# Substitutions in a minibinder against a phage protein

A phenylalanine projects from a helix of this phage protein, and the two helices of a 68-residue minibinder are modelled around it. All structures and binding outcomes here come from computation, not measurement.

Target sequence: MPDEIKVDLENPEIKAAIQAAVDEAVKGLKDKNAELIKDKKELKDELGSLKSKVEGLDLDAIKVLLDKSNQDEESKLIAEGKIEEVIQKRTEKMREEHDKVLKAEKERADKAEAYAEKFKKSVVQSQIVQAAIELEALPEATPDIAFLAQTKFALDENGKAVAVDENGDVVIGKDGQTPMTPKEWVESLREQKPYYWPKPNGMGAPGSNNSKGQPDILKADGSVNMTKLAQLRNENPQLAKELAAKHGIKL

Starting binder: MKKNDDDDDEEEEILEKLLKKVEENLKKAIELAKNGSDPESFQFYAEEYQFYQALYMLLLLKIKKRKN

Predicted starting complex, target first:
């Protein structure tokens, strides 16, 4: 026999088998529930071998120790010769504690990931609204502009919003070389959705000096043109209501 | 409505200070989001970004409305 320690050989050989069974139960819980019955049977056979090896132990001395301590559930089971139940209880406790740590860590990671995604979406939305303000779009239109843009932008690594197509590929801006910015995209909406911007005041007569960007709802004599007011109401109800109130008309 | 060069300079200086705060906090928040290891610091810089971004946009909107 080599100079190896025999007392530790019993411990490493038996504890290695028990440790492998414990590791299997912990490691494969979700994927191997159907196989637990087979593993428990193999562990029971190994435990039976262990019981025969420890049968000569001084149970009276163990019982005295148990009587002194008196409250430890594991010590009581050992004294009653229920070593299999002690091993099972320790295995279940270790598995339960490991599962709690894994669950808490997964929940923390999931919450952090969800918050980061929500934050990234809010950054895109803010950059679109900022671009709409810079381009002087109607404040009432900015929620619609942000909604239209919501799926058309992603953040680059510096937190700048860049336009993306349906495949997630970067859309190139007007210079042909750099990604399309929120400002460029919002500017392009000016042609497609001109009602998001103040209407030019001079749509009627040439040479009108109503150049302040408010719609012209007046006749040449200064009275309200009800047809133009009705058209404005269809396009921008809140602005029509404000202009009508200026002229004493309740909408 | 009266507008002079001193008011424009003061408003632009405030906008620049706010934009700098926005950019600093956004860069920090994005770096922390990539890492994922420090959610408390990430939340702090994300909230600071949102606060300064809201102030920047409100001031910008006020300036644009006043010019119209």
């Amino acid at each position: 026999m080599p100079d190896e320690i025999k007392v530790d050989l019993e411990n490493p050989e038996i504890k290695a088998a028990i440790q492998a069974a414990v590791d299997e139960a912990v490691k494969g819980l979700k994927d191997k529930n159907a196989e637990l019955i087979k593993d428990k049977k193999e562990l029971k056979d190994e435990l039976g071998s262990l019981k025969s090896k420890v049968e000569g132990l001084d149970l009276d001395a163990i019982k005295v120790l148990l009587d002194k301590s008196n409250q430890d559930e594991e010590s009581k089971l050992i004294a009653e010769g229920k070593i299999e139940e002690v091993i099972q209880k320790r295995t279940e406790k270790m598995r339960e504690e490991h599962d709690k740590v894994l669950k808490a860590e997964k929940e923390r990671a999931d919450k952090a990931e969800a918050y980061a995604e929500k934050f990234k979406k809010s950054v895109v939305q803010s950059q679109i609204v900022q671009a709409a303000i810079e381009l002087e779009a109607l404040p009432e239109a900015t929620p619609d502009i942000a909604f239209l843009a919501q799926t058309k932008f992603a953040l680059d690594e510096n937190g700048k919003a860049v336009a993306v197509d349906e495949n997630g590929d970067v859309v190139i801006g007007k210079d042909g070389q750099t990604p399309m910015t929120p400002k460029e995209w919002v500017e392009s909406l000016r042609e497609q959705k001109p009602y998001y911007w103040p209407k030019p005041n001079g749509m009627g007569a040439p040479g009108s000096n109503n150049s302040k960007g408010q719609p012209d709802i007046l006749k040449a004599d200064g009275s309200v043109n009800m047809t133009k007011l009705a058209q404005l109401r269809n396009e921008n109800p809140q602005l029509a209501k404000e202009l009508a109130a200026k002229h004493g008309i309740k909408l | 409505m009266k507008k002079n060069d001193d008011d424009d300079d003061e408003e632009e200086e405030i906008l620049e200070k706010l934009l700098k705060k926005v950019e600093e906090n956004l860069k920090k928040a994005i770096e922390l989001a990539k890492n994922g290891s420090d959610p408390e610091s990430f939340q702090f810089y994300a909230e600071e970004y949102q606060f300064y971004q809201a102030l920047y946009m409100l001031l910008l909107l006020k300036i644009k409305k006043r010019k119209n």

That phenylalanine is the target's Phe119. Each step makes substitutions in the binder and is compared with the current lead, initially the starting design.

## Leu26Ile and Tyr49Phe

Do Leu26Ile and Tyr49Phe make a better or a worse binder? A far worse one, by prediction. Leu26, on the first helix, and Tyr49, on the second, both rest against target Phe119 and Val123, but the variant cannot be placed reliably. Moving a branch or removing a hydroxyl may disturb a close fit.

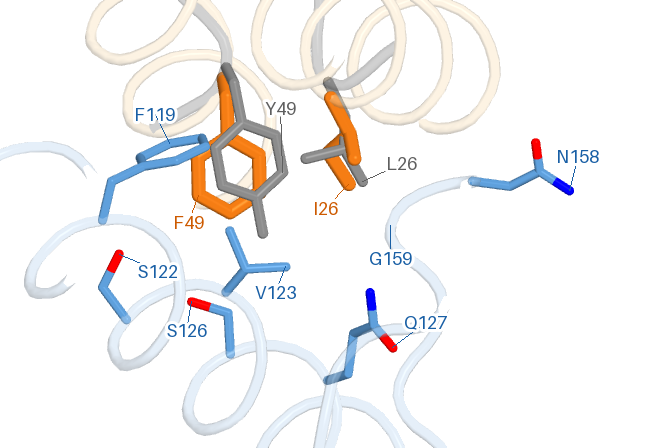
Leu26Ile and Tyr49Phe overlaid on the earlier pose near target Phe119 and Val123, with old side chains gray, new ones orange and target residues blue. Dashes in these pictures mark polar contacts in a single prediction; the description keeps to bonds found in a majority of the models.

## Glu23Asp, Ile30Leu and Asn68Arg

Do Glu23Asp, Ile30Leu and Asn68Arg improve recognition of the target? No, predicted recognition worsens sharply, leaving no dependable arrangement. In the lead, Ile30 meets target Gly159, Asn68 grazes target Glu136, and Glu23 has no lasting contact. Aspartate suits helices less than glutamate does, a possible but untested cause.

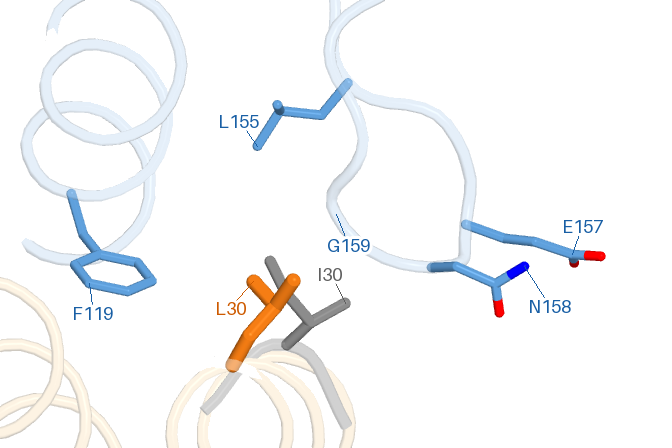
Ile30Leu overlaid on the earlier pose near target Leu155 and Gly159.

## Gln53Leu, Tyr56Asp and Asn68Tyr

Would Gln53Leu, Tyr56Asp and Asn68Tyr be a step backward? Yes, modelled binding worsens greatly, and the binder's placement becomes uncertain. Leucine cannot reproduce Gln53's hydrogen bond to target Gln130, and aspartate puts a charge where Tyr56 covers that same residue. With the terminal residue also changing, no single substitution can be blamed.

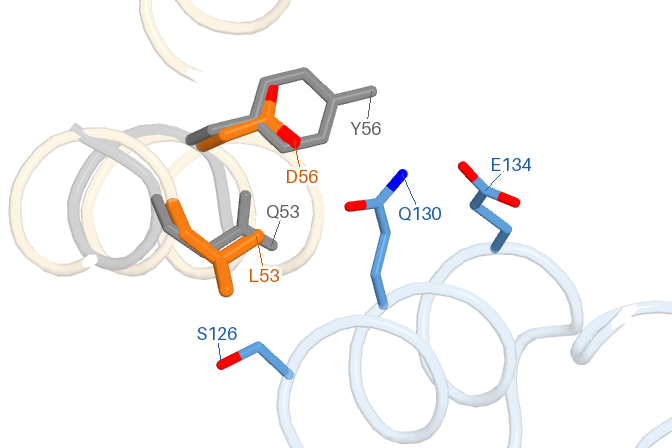
Gln53Leu and Tyr56Asp overlaid on the earlier pose near target Ser126 and Gln130.

## Glu47Gln, Leu60Val and Lys65Glu

Are Glu47Gln, Leu60Val and Lys65Glu likely to hurt the interaction? Yes, badly: no credible complex is predicted. Glu47 only brushes target Tyr115, whereas Leu60 lies against target Ile133 and Lys65 against target Pro139. Valine may fall short, and the added acid may be unwelcome near the target's glutamates.

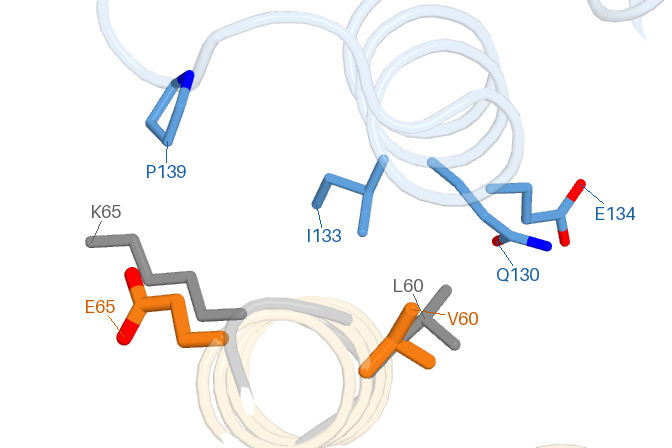
Leu60Val and Lys65Glu overlaid on the earlier pose near target Ile133, Glu134 and Pro139.

## Ala46Tyr and Glu47Tyr

How would Ala46Tyr and Glu47Tyr change the interaction? They are predicted to weaken it greatly, with no trustworthy fit remaining. Ala46 sits directly against target Phe119, so a tyrosine there plausibly lacks room. The second ring, by target Tyr115, could also contribute.

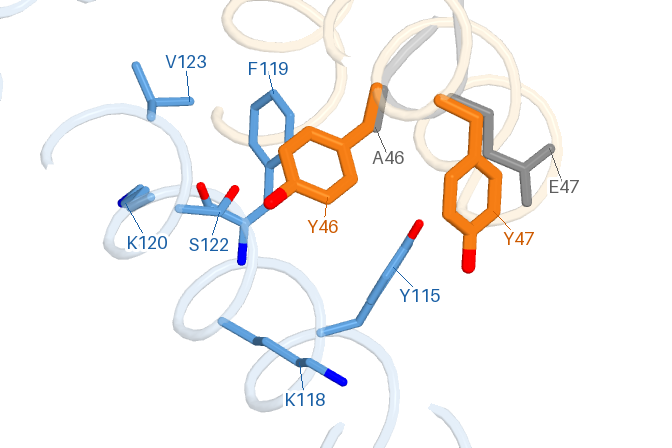
Ala46Tyr and Glu47Tyr overlaid on the earlier pose near target Tyr115 and Phe119.

## Gln53Met and Met57Leu

Is the binder better or worse with Gln53Met and Met57Leu? Better, in the model, and both enter the current lead. Met53 lies along target Ser126 and Gln130 without the former hydrogen bond. Leu57 leaves target Ser126 but keeps Val129, Gln130 and Ile133. Nonpolar coverage seems to suit this stretch, although the binder also moves, bringing its Ile14 to target Lys15 and its Phe44 to target Lys30 and Asn33.

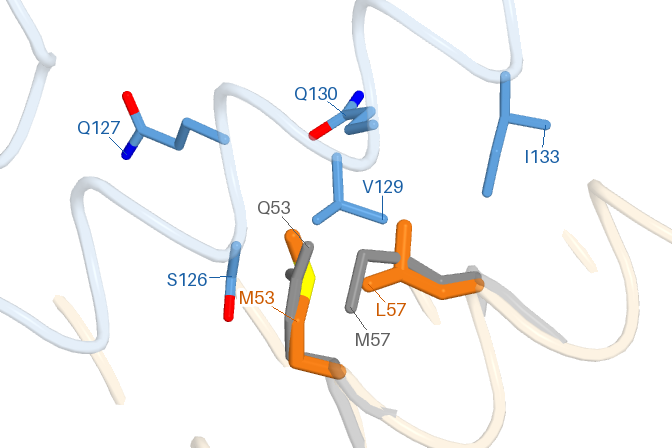
Gln53Met and Met57Leu near target Ser126, Gln130 and Ile133, with the old binder overlaid on the new pose.

## Ala29Tyr and Glu40Asp

Do Ala29Tyr and Glu40Asp confer improved recognition? No, computed recognition is far poorer, and the binder finds no convincing position. Ala29 adjoins target Phe119, so crowding is again plausible. Alternatively, aspartate may be too short to replace Glu40 against target Ile37 and Lys40.

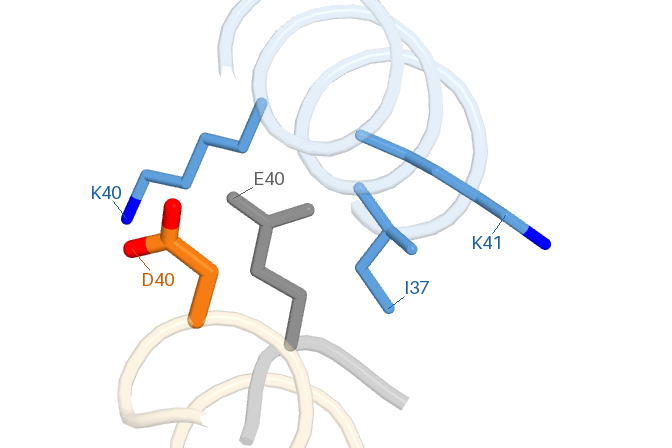
Glu40Asp overlaid on the earlier pose near target Ile37 and Lys40.

## Gln43Asn, Tyr56Val and Asn68Phe

Would Gln43Asn, Tyr56Val and Asn68Phe set the binder back? No, the prediction is more like standing still, and they are not retained. Asn43 preserves the contact with target Tyr115, while Val56 loses target Gln130 and Phe68 finds no stable partner. As the binder resettles, its Leu60 gains target Glu134, but other contacts lapse, including Lys34's hydrogen bond to the backbone of target Glu157. The ring at 56 appears dispensable here.

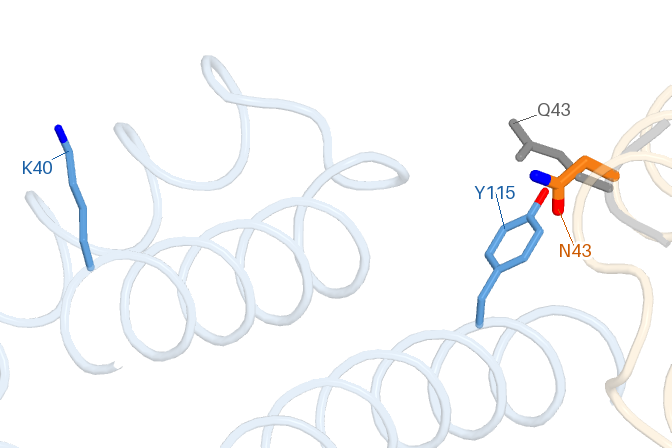
Gln43Asn with target Lys40 and Tyr115.

## Leu58Gln and Asn68Arg

Are Leu58Gln and Asn68Arg likely to harm the interaction? No, they are predicted to help, and both are carried forward. Where Asn68 only skims target Glu136, the longer arginine lies against it and hydrogen-bonds to the backbone of target Glu136 and Ala137. Position 58 stays off the target, where a polar residue is reasonable. The binder shifts, giving up the recently gained contacts of Ile14 and Phe44. Asn68Arg's earlier poor showing therefore probably reflects its companions or background.

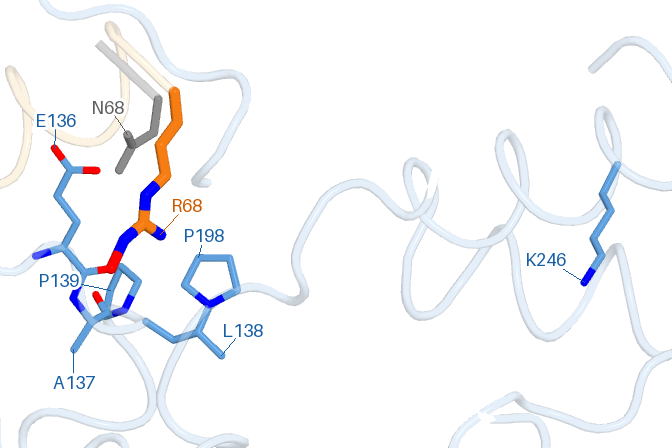
Asn68Arg with target Glu136, Ala137 and Pro139.

## Phe51Leu and Leu57His

What would Phe51Leu and Leu57His do to the interaction? Weaken it substantially, the model says. His57 keeps leucine's neighbours, including target Val129 and Ile133, and even hydrogen-bonds to the backbone of target Ser126, while binder Lys65 loses target Pro139. A polar ring may suit this greasy patch less than leucine or methionine. Position 51 stays off the target but could affect the binder's fold.

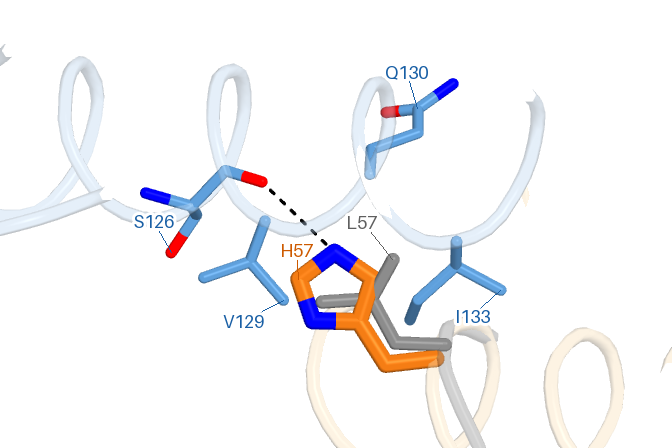
Leu57His with target Ser126, Val129, Gln130 and Ile133.

## Pro39Thr and Lys64Arg

Do Pro39Thr and Lys64Arg yield a better or a worse binder? A worse one, as computed. The binder moves, and position 39 trades a glancing contact with target Arg108 for one with target Ala112. Arg64 keeps target Ile133 but loses lysine's contact with Glu134 and its salt bridge to Glu136. Conserving a charge need not conserve its pairing, though either substitution could explain the decline.

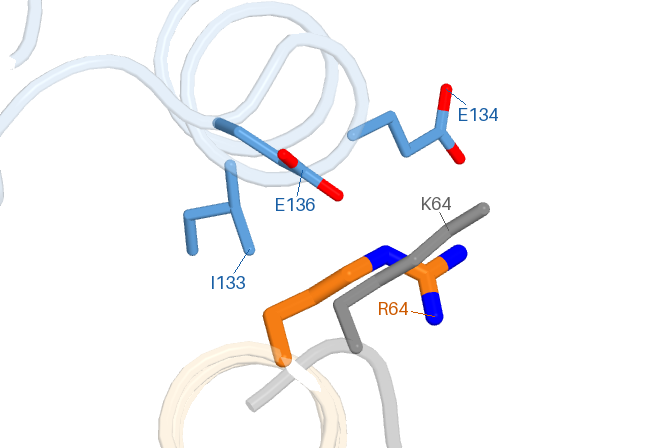
Lys64Arg with target Ile133, Glu134 and Glu136.

## Phe42Tyr and Arg68Gly

Does recognition improve with Phe42Tyr and Arg68Gly? No, it is predicted to worsen. Despite a change in placement, Tyr42 meets the same target residues as phenylalanine: Tyr115, Ala116 and Phe119. Gly68 hardly reaches target Glu136 and forfeits arginine's hydrogen bonds. That is the visible loss, but burying the new hydroxyl may also cost something.

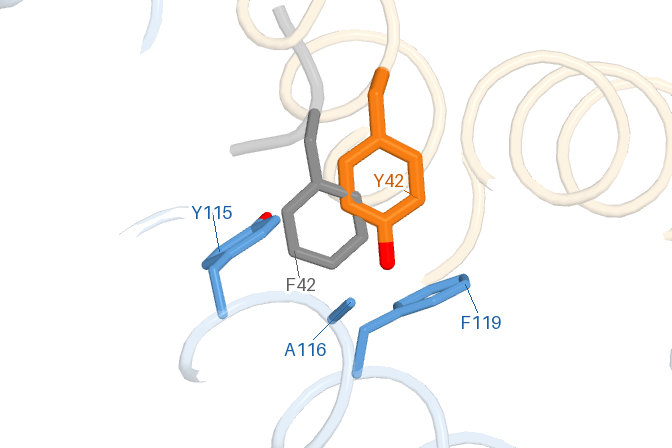
Phe42Tyr with target Tyr115, Ala116 and Phe119.

## Ile30Leu, Gln43Glu and Ala54Gln

Would Ile30Leu, Gln43Glu and Ala54Gln be a step backward? No, a predicted step forward, and all three join the current lead. Position 30 exchanges target Gly159 for Lys120 and Leu155, whose side chains offer more nonpolar surface. Glu43 stays beside target Tyr115, Gln54 makes no lasting contact, and binder Lys34 releases target Glu157. Leucine's repacking is a plausible explanation, but it is not isolated, and the same substitution fares poorly in its earlier combination.

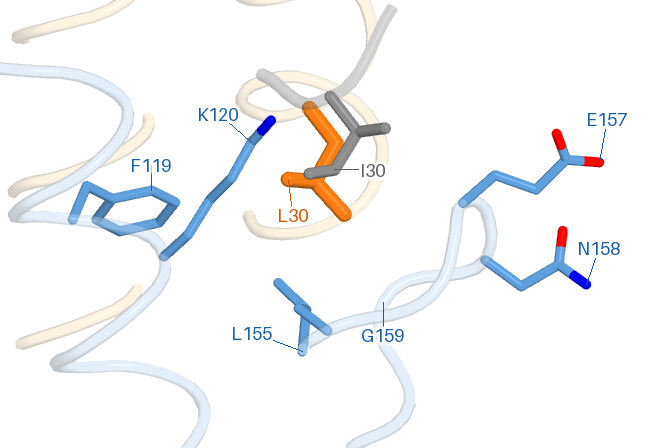
Ile30Leu with target Lys120, Leu155 and Gly159.

## Lys3Val and Lys21Glu

Should Lys3Val and Lys21Glu be expected to hurt the interaction? Yes, severely, and the modelled complex becomes unreliable. Neither Lys3, in the opening loop, nor Lys21, on the first helix, consistently touches the target, so contacts do not explain this. Making an acidic binder more negative might matter.

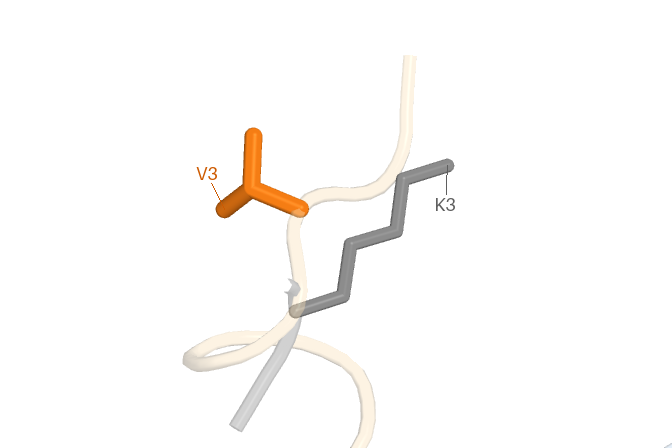
Lys3Val overlaid on the earlier pose, with no target residue close enough to draw.

## Asp7Glu and Lys62Ala

How would Asp7Glu and Lys62Ala affect the interaction? They would greatly weaken it, by prediction, leaving the binding geometry unresolved. Asp7, on the first helix, and Lys62, on the second, both lack regular target partners, so the interface offers no explanation.

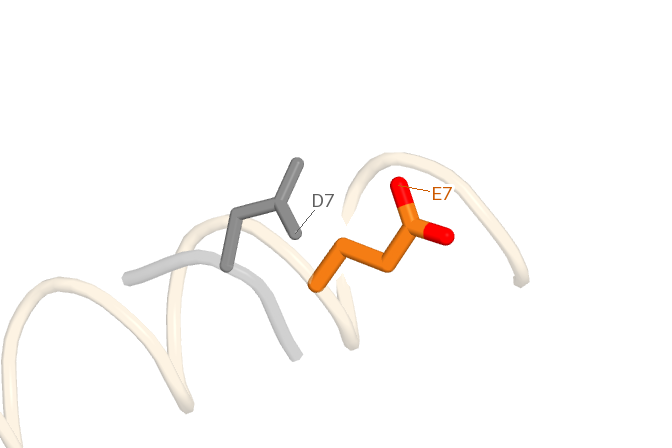
Asp7Glu overlaid on the earlier pose, with no target residue near enough to show.

## Asn35Glu and Leu61Ala

Do Asn35Glu and Leu61Ala leave the binder better or worse? Much worse, in the prediction. Leu61 spans target Ile133 and Pro139, whereas alanine reaches only Ile133. The binder moves, and its Lys64 also loses target Ile133. Position 35 stays off the target but gains a negative charge, so the thinner packing is only one candidate cause.

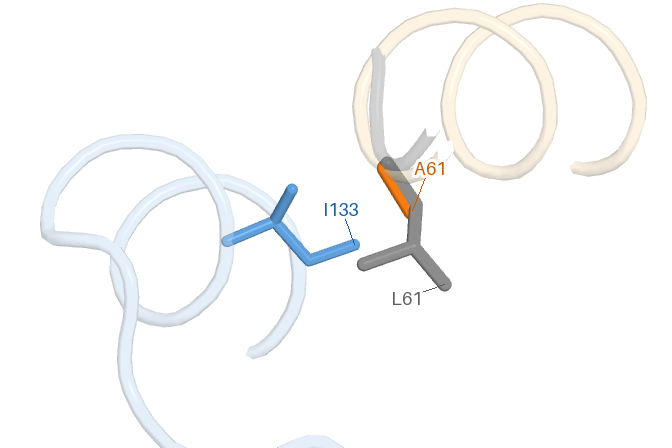
Leu61Ala beside target Ile133, with the old binder overlaid on the new pose.

## Glu13Ala and Lys64Val

Do Glu13Ala and Lys64Val bring improved recognition? No, predicted recognition is essentially unchanged, and the current lead stays. Position 13 remains off the target. In a shifted arrangement, Val64 keeps target Ile133 and Glu136 but loses Glu134. Lys64 forms no salt bridge in this lead, which may be why an uncharged residue suffices.

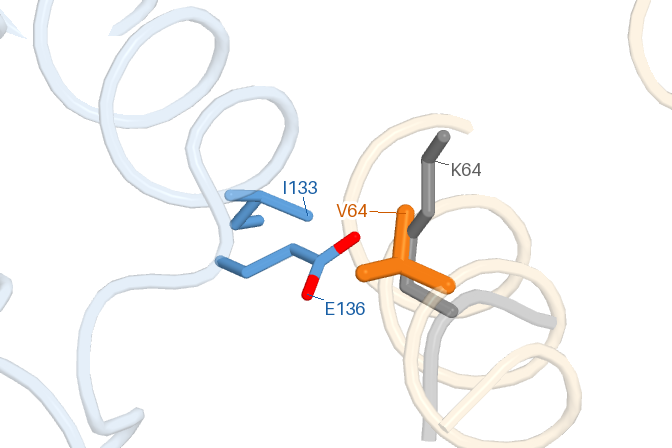
Lys64Val near target Ile133 and Glu136, with the old binder overlaid on the new pose.

## Leu61Ala and Lys64Val

Would pairing Leu61Ala with Lys64Val be a setback? No, modelled binding holds about level, and neither is kept. Ala61 again loses target Pro139, while Val64 retains target Ile133 and Glu136. Shortening Leu61 is thus tolerable here: either Asn35Glu drives the earlier drop, or valine compensates by preserving contact with Ile133.

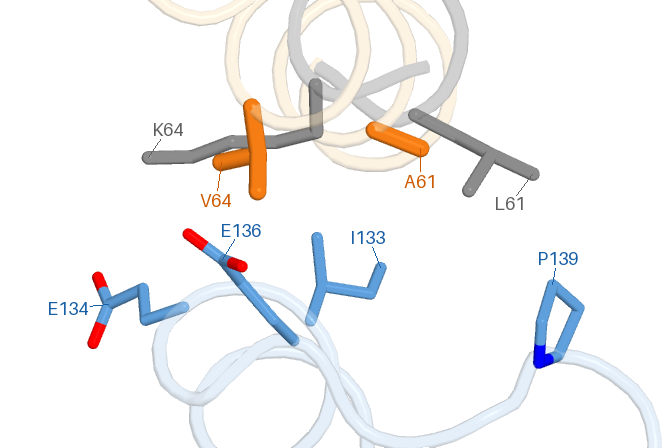
Leu61Ala and Lys64Val with target Ile133, Glu136 and Pro139.

## What the predictions favor

The best design overall carries Ile30Leu, Gln43Glu, Gln53Met, Ala54Gln, Met57Leu, Leu58Gln and Asn68Arg. Its interface is modelled with confidence, and its predicted binding is far better than the starting design's.

Final binder: MKKNDDDDDEEEEILEKLLKKVEENLKKALELAKNGSDPESFEFYAEEYQFYMQLYLQLLLKIKKRKR

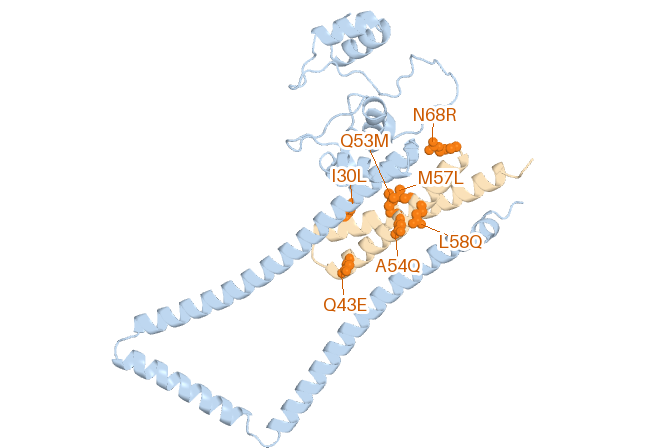
The whole final complex, with the target pale blue, the binder pale orange and side chains that differ from the start as orange spheres.

Around target Phe119, the predictions favor a close nonpolar fit: binder Leu26, aromatic Phe42 and Tyr49, and small alanines at 29 and 46. Alongside, binder Leu30 reaches target Lys120 and Leu155, and position 43 accepts several polar residues against target Tyr115.

From target Ser126 to Ile133, they favor aliphatic side chains, with methionine at binder position 53 and leucines at 57 and 60. Binder positions 56, 61 and 64 are more forgiving in some combinations. Arginine at 68 accompanies a gain, but its contacts are not among those of the final interface, so its role is uncertain.

Because substitutions are tested in groups, the cautions are inferences. The predictions argue against bulky residues at binder positions 29 and 46, a polar ring at 57, and added net negative charge away from the interface. They also warn against assuming that conservative swaps beside target Phe119 are harmless.